# Fitting a minibinder to shikimate kinase

Shikimate kinase poses a mixed chemical problem: charged side chains and exposed backbone groups lie beside nonpolar patches, and a binder must cover the greasy surfaces without leaving buried polar groups unpaired.

Target sequence: MNIYLIGMMGSGKSTVGKILSKKLEIPFLDIDHYIEVKAHKTISEIFTEDGESRFRQLESEVLETIENSNVVAACGGGIVLNQTNRNQLASSGKVIFLDTSIPVLAKRLQSVIDRPLLGGKEVENELSRLWADRENLYKDTCHFSVNTNQSTAEEVAINIYNQIN

Starting binder, 71 residues: MKLTEEQKEKMKEELKEVFDELDDIKEEYKENPDSEKFKDIDEDDFYEIIFDLYEFYYIFFVRRYLELANQ

Modelled complex:
Amino acid sequence: MNIYLIGMMGSGKSTVGKILSKKLEIPFLDIDHYIEVKAHKTISEIFTEDGESRFRQLESEVLETIENSNVVAACGGGIVLNQTNRNQLASSGKVIFLDTSIPVLAKRLQSVIDRPLLGGKEVENELSRLWADRENLYKDTCHFSVNTNQSTAEEVAINIYNQIN
Amino acid sequence: MKLTEEQKEKMKEELKEVFDELDDIKEEYKENPDSEKFKDIDEDDFYEIIFDLYEFYYIFFVRRYLELANQ
């Protein structure tokens, strides 16, 4: 049985997932990294050369490939947009939603770059628009959620560990 | 509503500039992950955030161009 972490971009799925996988003593898989391996292309190249539709198709192919595995998988923020993906997540594992507020997400997205092409308010506005499209999809797909806003990644992973054991 | 091929090409040109900057940051991290800029960022956080930024900017530019096409 797989354990899938879903949530908005910047919610800490990979860091939490890696900590959780160590606690559970099972492998960790970053789905976006596996997509790069499967496509023989970087994420940048997939978006610029092939587009979003191809990226979503690759997500579906990876989920099918790992459906009978026993891993902690960090999922891309938009994986829930496709109904086939939502069905696959629910049928092949336990789905945990990392619930992170827009201001925290915006701060994390900007933390690795000196100056985004967009101002901080514009980043928050765009995240809010994405959230409006995705909120119900995350909540309907997950088995449970964990609020991350006041917690370290370790604290979030312990919370998840306690709920699934 | 969909973008025309001309609009897609113009959007891809703007995206390339942003993606090249993100690619440069990724290479900078690989070369010097312990630099002052990156010392407090966990490697898993760094790569998650970088992957998220490619998707974020792609979605932002698609929406921006669709909005312009409706004016």

All structures and binding effects described here come from computation rather than experiment. Each mutant is built on the best design so far, the incumbent, and compared with it. Target residues are labelled as such, and all others belong to the binder.

## The second helix and its neighbors

Ile50, in the binder's second helix, rests against target Val112. What does swapping Ile50 to Leu do?

Prediction: The mutant ranks about level and is not kept. Leu50 has no steady target contact, suggesting that this one contributes little.

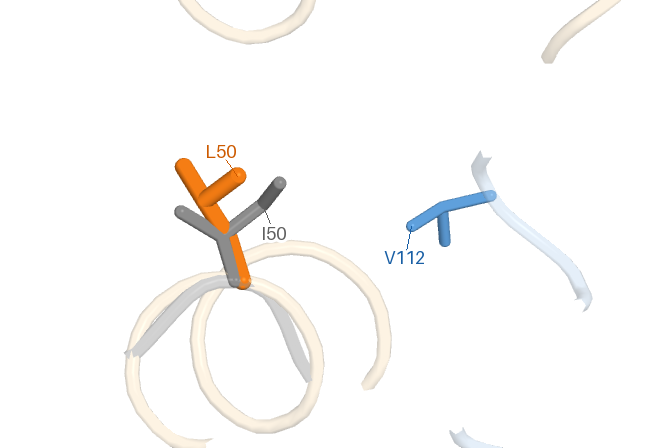
Ile50 to Leu beside target Val112, with the old side chain gray, the new one orange and the target blue. These views use one predicted model apiece and draw its polar contacts as dashes; the text goes by what most predictions agree on, which may be fewer bonds.

Tyr54 touches target Ile43 and Ser44, while Phe60 meets target Leu118 and Glu126. How do Tyr54 to Gln and Phe60 to Trp fare together?

Prediction: The pair is predicted to be neutral, so the incumbent stays. Gln54 only grazes the old partners, and Trp60 keeps those of phenylalanine. The larger ring appears to find nothing new.

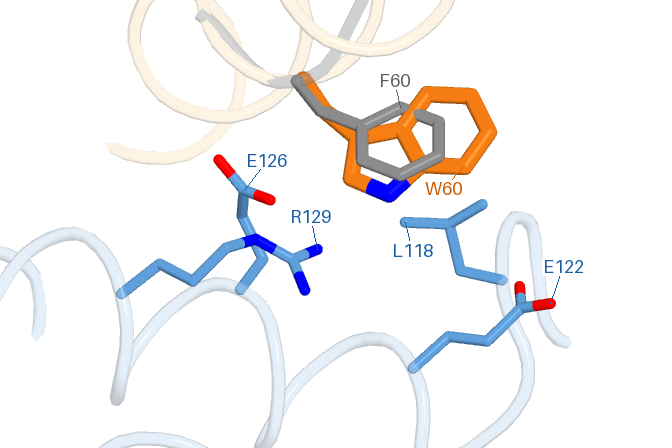
Phe60 to Trp near target Leu118 and Glu126.

Glu21, in the first helix, brushes target Arg115. Asp52 touches target Met9 and hydrogen-bonds to the backbone of target Gly10, close to the like-charged target Asp32. What follows from Glu21 to Phe with Asp52 to Tyr?

Prediction: This mutant ranks lower and is dropped. Phe21 reaches target Ile113 and Leu117. Tyr52 bonds to target Lys13 and the backbone of target Cys75 but loses the glycine bond. That loss or the added bulk may be responsible, though neither swap is isolated.

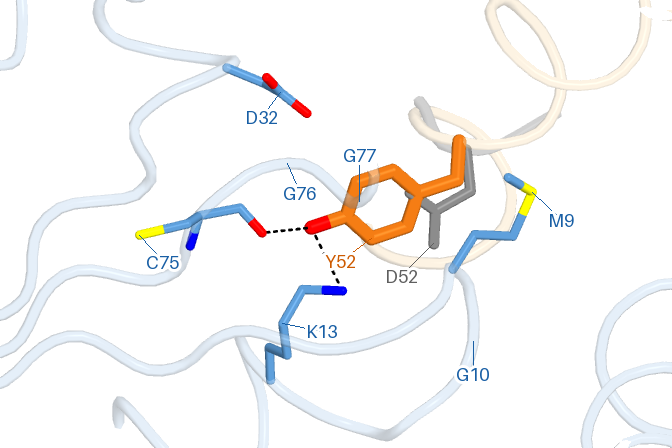
Asp52 to Tyr among target Met9, Gly10, Lys13 and Cys75.

Leu53 lies against target Leu109 and Ile113, and Ile59 against target Leu130. What happens with Leu53 to Asn and Ile59 to Leu?

Prediction: The pair comes out ahead in the prediction and becomes the incumbent. Asn53 hydrogen-bonds to the backbone of target Leu109 while still touching target Ile113, and Leu59 stays on target Leu130. Nearby, Phe56 gains contact with target Leu109. Pairing a backbone group plausibly helps, but the credit cannot be divided between the swaps.

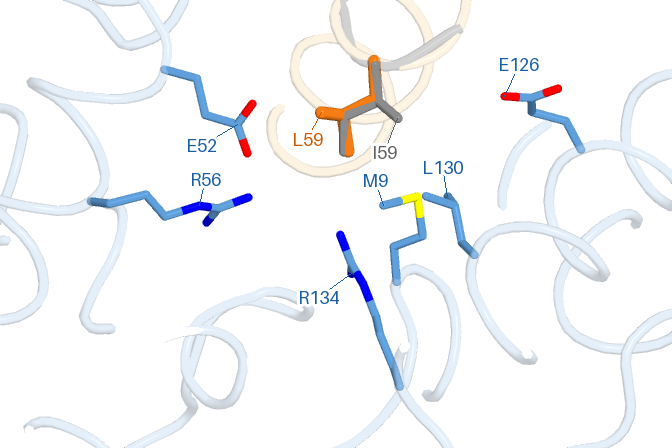
Ile59 to Leu beside target Leu130.

## Polar contacts across the site

Glu48 bonds to the backbone of target Lys13 and Ser14 and forms a salt bridge with target Arg108. What is the effect of Glu48 to Gln?

Prediction: The ranking hardly moves, and Glu48 stays. Gln48 retains only a contact with target Ser14. The contacts do not explain why losing those bonds costs so little.

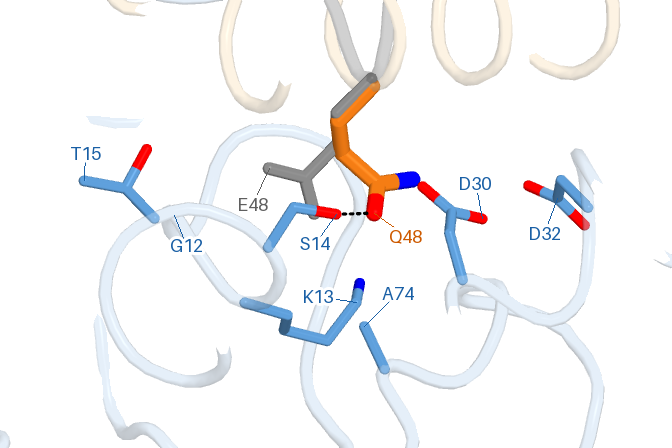
Glu48 to Gln near target Gly12, Lys13 and Ser14.

Phe51 sits among target Asp32, His33, Glu36 and Ile43. Arg63 pairs with target Glu126 but lies against the like-charged target Arg129. Where do Phe51 to Tyr and Arg63 to His leave the design?

Prediction: It is about as likely to bind, by the model, and neither swap is kept. Tyr51 adds a hydrogen bond to target Glu36, and His63 replaces the salt bridge with hydrogen bonds to target Glu126 and Arg129. New polar bonds may merely repay the cost of displacing water.

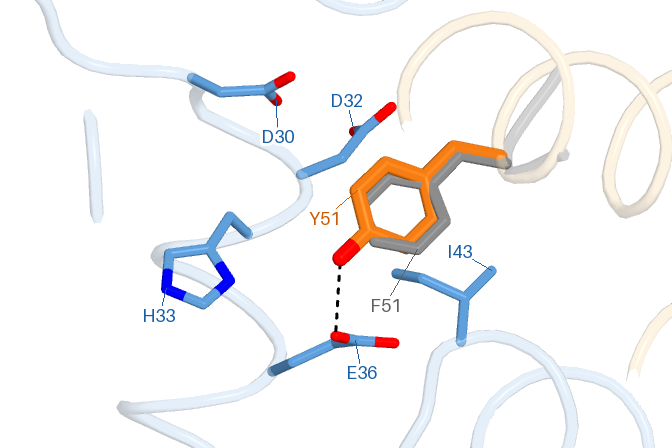
Phe51 to Tyr among target Asp32, His33, Glu36 and Ile43.

Asp23 scarcely reaches target Ser44, while Asp52 holds the backbone of target Gly10. How does Asp23 to His with Asp52 to Ile compare?

Prediction: The combination is computed to be unfavorable and is discarded. His23 has no lasting contact. Ile52 touches target Met9 and Leu109, but its side chain cannot hydrogen-bond. Both mutants lacking Asp52 fall behind, which suggests that its bond matters, although each carries another swap.

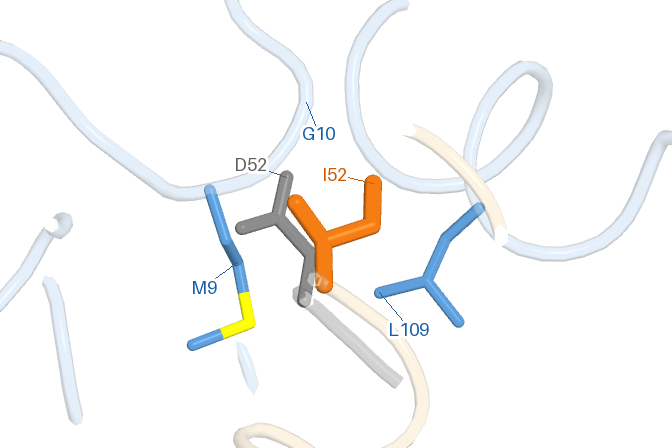
Asp52 to Ile near target Met9, Gly10 and Leu109.

## The start of the second helix

In the incumbent, Glu21 bonds to the backbone of target Arg115, and Asp44 forms a salt bridge with target Lys18. What do Glu21 to Ile and Asp44 to Phe bring?

Prediction: Together they are predicted to be neutral, leaving the incumbent in place. Ile21 meets target Leu117, and Phe44 lies against target Lys18 and Phe28. Nonpolar contact may offset the lost polar bonds.

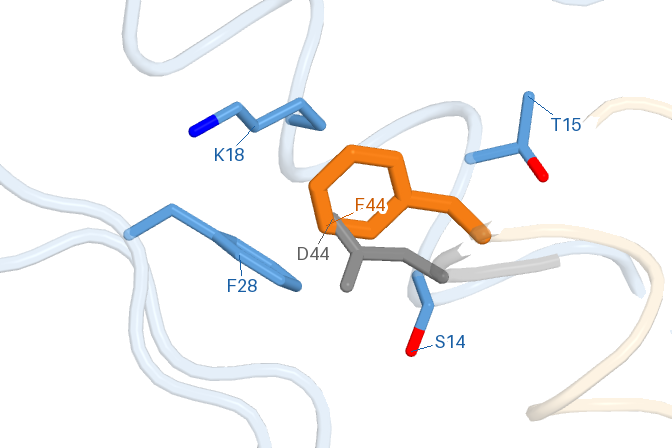
Asp44 to Phe beside target Lys18 and Phe28.

With Asp44 still paired to target Lys18, what about Asp44 to Pro alone?

Prediction: This mutant ranks higher and becomes the incumbent. Pro44 touches target Ser14 and Lys18, while Asp42 and the backbone of Asp45 gain hydrogen bonds to target Thr15. Proline suits a helix's first turn and may steady this end in a way that aspartate and phenylalanine do not.

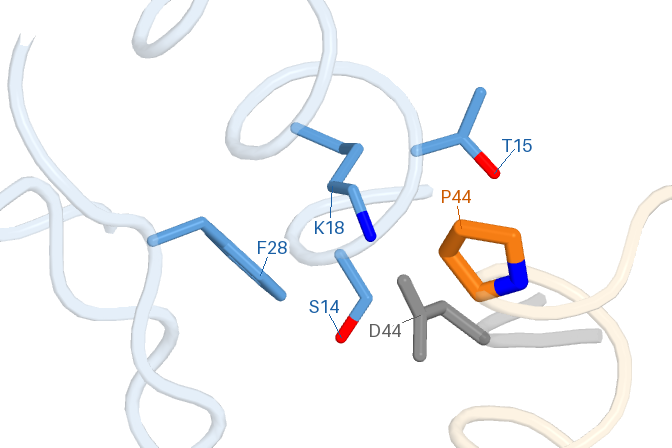
Asp44 to Pro near target Ser14, Thr15 and Lys18.

## Around target Leu117 and Leu118

Val18 skims target Leu117, and Glu21 bonds to the backbone of target Arg115 near the like-charged target Asp114. How do Val18 to Leu and Glu21 to Tyr perform?

Prediction: They come out behind in the prediction and are not kept. Leu18 still makes only a glancing contact, and Tyr21 bonds to the backbone of target Asp114 and Arg115. These contacts offer no clear reason for the decline.

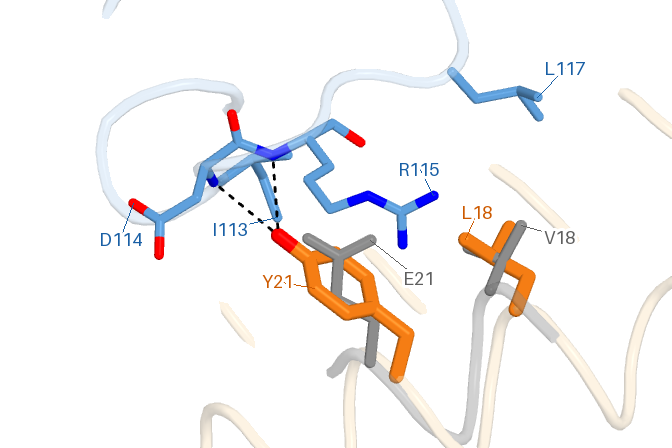
Glu21 to Tyr and Val18 to Leu near target Asp114, Arg115 and Leu117.

Phe60 covers target Leu118 and Glu126. What does Phe60 to Tyr do?

Prediction: The swap is computed to be neutral, and Phe60 remains. Tyr60 has the same partners, so its hydroxyl appears to add little.

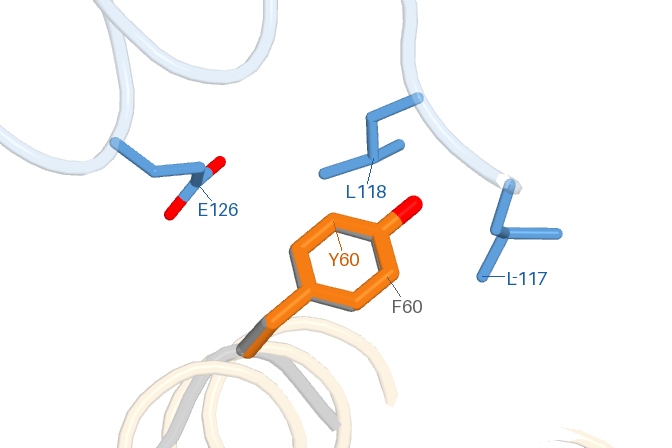
Phe60 to Tyr beside target Leu118 and Glu126.

Tyr57 lies across target Leu117 and Leu118. What is expected of Tyr57 to Ala?

Prediction: It is predicted to be strongly deleterious and is rejected. Ala57 makes no steady contact, and Phe61 also loses target Leu117. A methyl group probably cannot cover these leucines as the ring does.

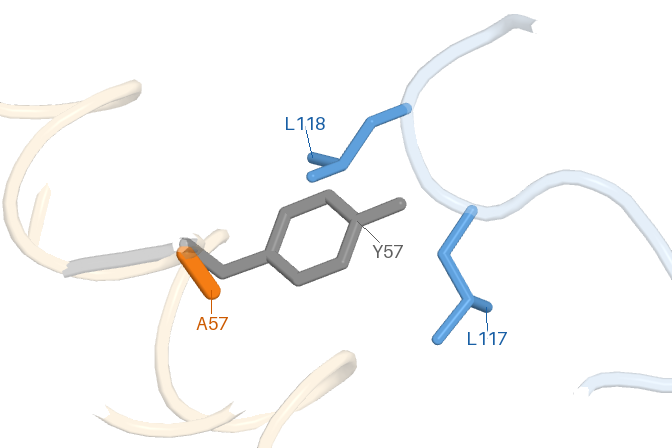
Tyr57 to Ala beside target Leu117 and Leu118.

## The middle of the second helix

Ile50 now only brushes target Val112, and Asn53 bonds to the backbone of target Leu109. What results from Ile50 to Val with Asn53 to His?

Prediction: The mutant ranks far lower, and the incumbent stands. Val50 has no steady partner. His53 keeps the backbone bond and also presses against target Leu109, which Phe56 no longer reaches. Since leucine is tolerated at position 50, crowding by histidine is the likelier cause, though unproven.

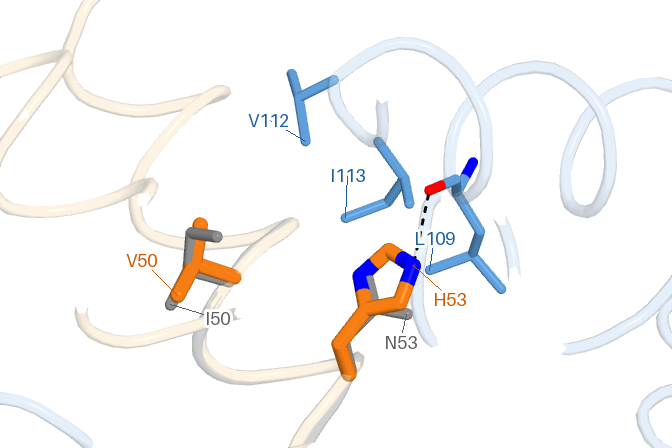
Asn53 to His and Ile50 to Val near target Leu109, Val112 and Ile113.

Ile49 touches target Leu109, and Phe51 spans target Asp32, His33, Glu36 and Ile43. How do Ile49 to Leu and Phe51 to Asn fare?

Prediction: The pair comes out roughly even and is not adopted. Leu49 adds target Arg108 and Val112, while Asn51 keeps only target Ile43. A gain at one position may balance a loss at the other.

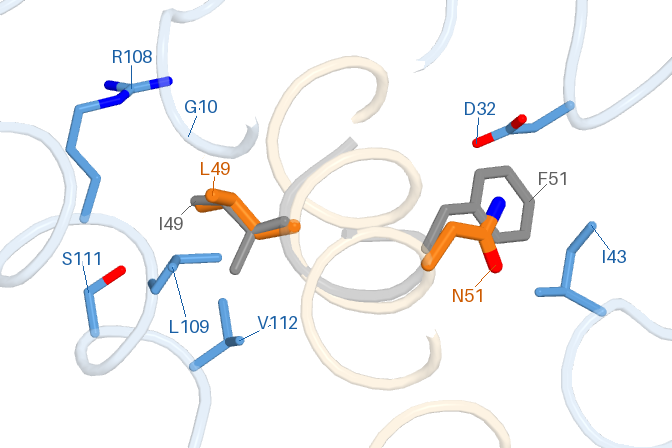
Ile49 to Leu and Phe51 to Asn near target Ile43, Arg108, Leu109 and Val112.

With Phe51 still on that patch, what does Phe51 to Ile do alone?

Prediction: The mutant is less likely to bind, by the model, and is set aside. Ile51 hardly reaches target Asp32 and Ile43. Lost coverage is a plausible cause, and the earlier asparagine may have been cushioned by Leu49 or better suited to these polar neighbors.

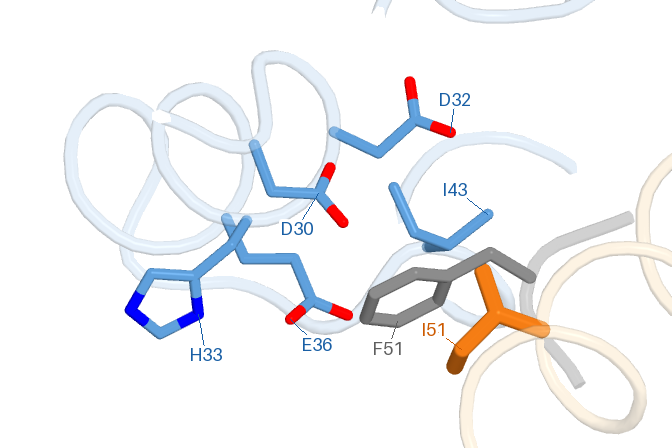
Phe51 to Ile near target Asp32, His33, Glu36 and Ile43.

Glu55 forms salt bridges with target Arg56 and Arg134. Phe56 nestles among target Met9, Leu109, Leu118, Val123, Glu126 and Leu127. What happens with Glu55 to Ser and Phe56 to Met?

Prediction: The pair is computed to be highly unfavorable and is dropped. Ser55 keeps only target Phe47, and Met56 only target Met9. Charge pairing and nonpolar burial are lost together, so either or both could account for the fall.

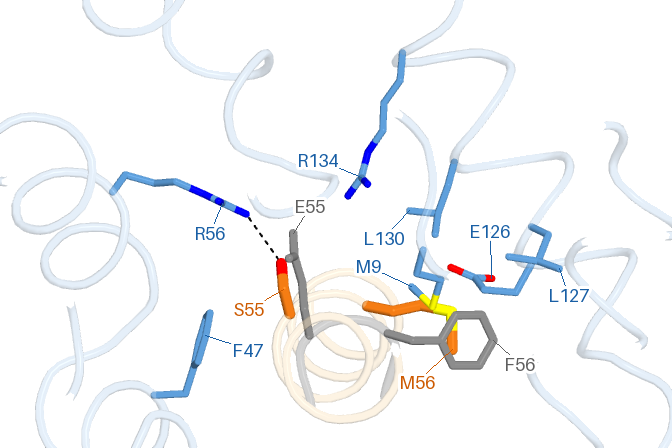
Phe56 to Met and Glu55 to Ser among target Met9, Phe47, Arg56 and Arg134.

## The whole interface

The best design carries Asp44 to Pro, Leu53 to Asn and Ile59 to Leu. It ranks far higher than the start, and its interface is predicted with confidence.

Final binder: MKLTEEQKEKMKEELKEVFDELDDIKEEYKENPDSEKFKDIDEPDFYEIIFDNYEFYYLFFVRRYLELANQ

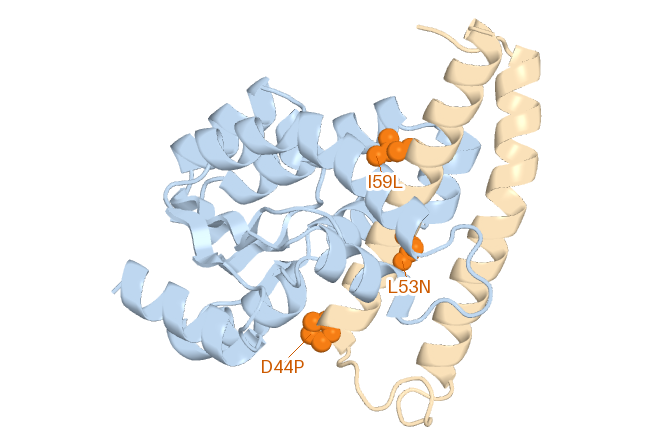
The final complex, with the target pale blue, the binder pale orange and the changed side chains as orange spheres.

The predictions favor a helix that lays aromatic rings on the target: Tyr57 on target Leu117 and Leu118, Phe51 or a tyrosine beside target Ile43, and probably Phe56 in the leucine-rich pocket. They also favor proline at position 44, where the helix begins. Paired swaps point, less directly, to Asp52 and Asn53 as compact partners for the target's backbone, with Leu59 alongside and Glu55 facing the target's arginines.

Positions 48, 50 and 60 tolerate the conservative swaps Gln, Leu and Tyr, respectively. The predictions argue against shrinking Tyr57, putting isoleucine at 51, bulkier replacements for Asp52 or Asn53, and giving up Glu55 and Phe56 together.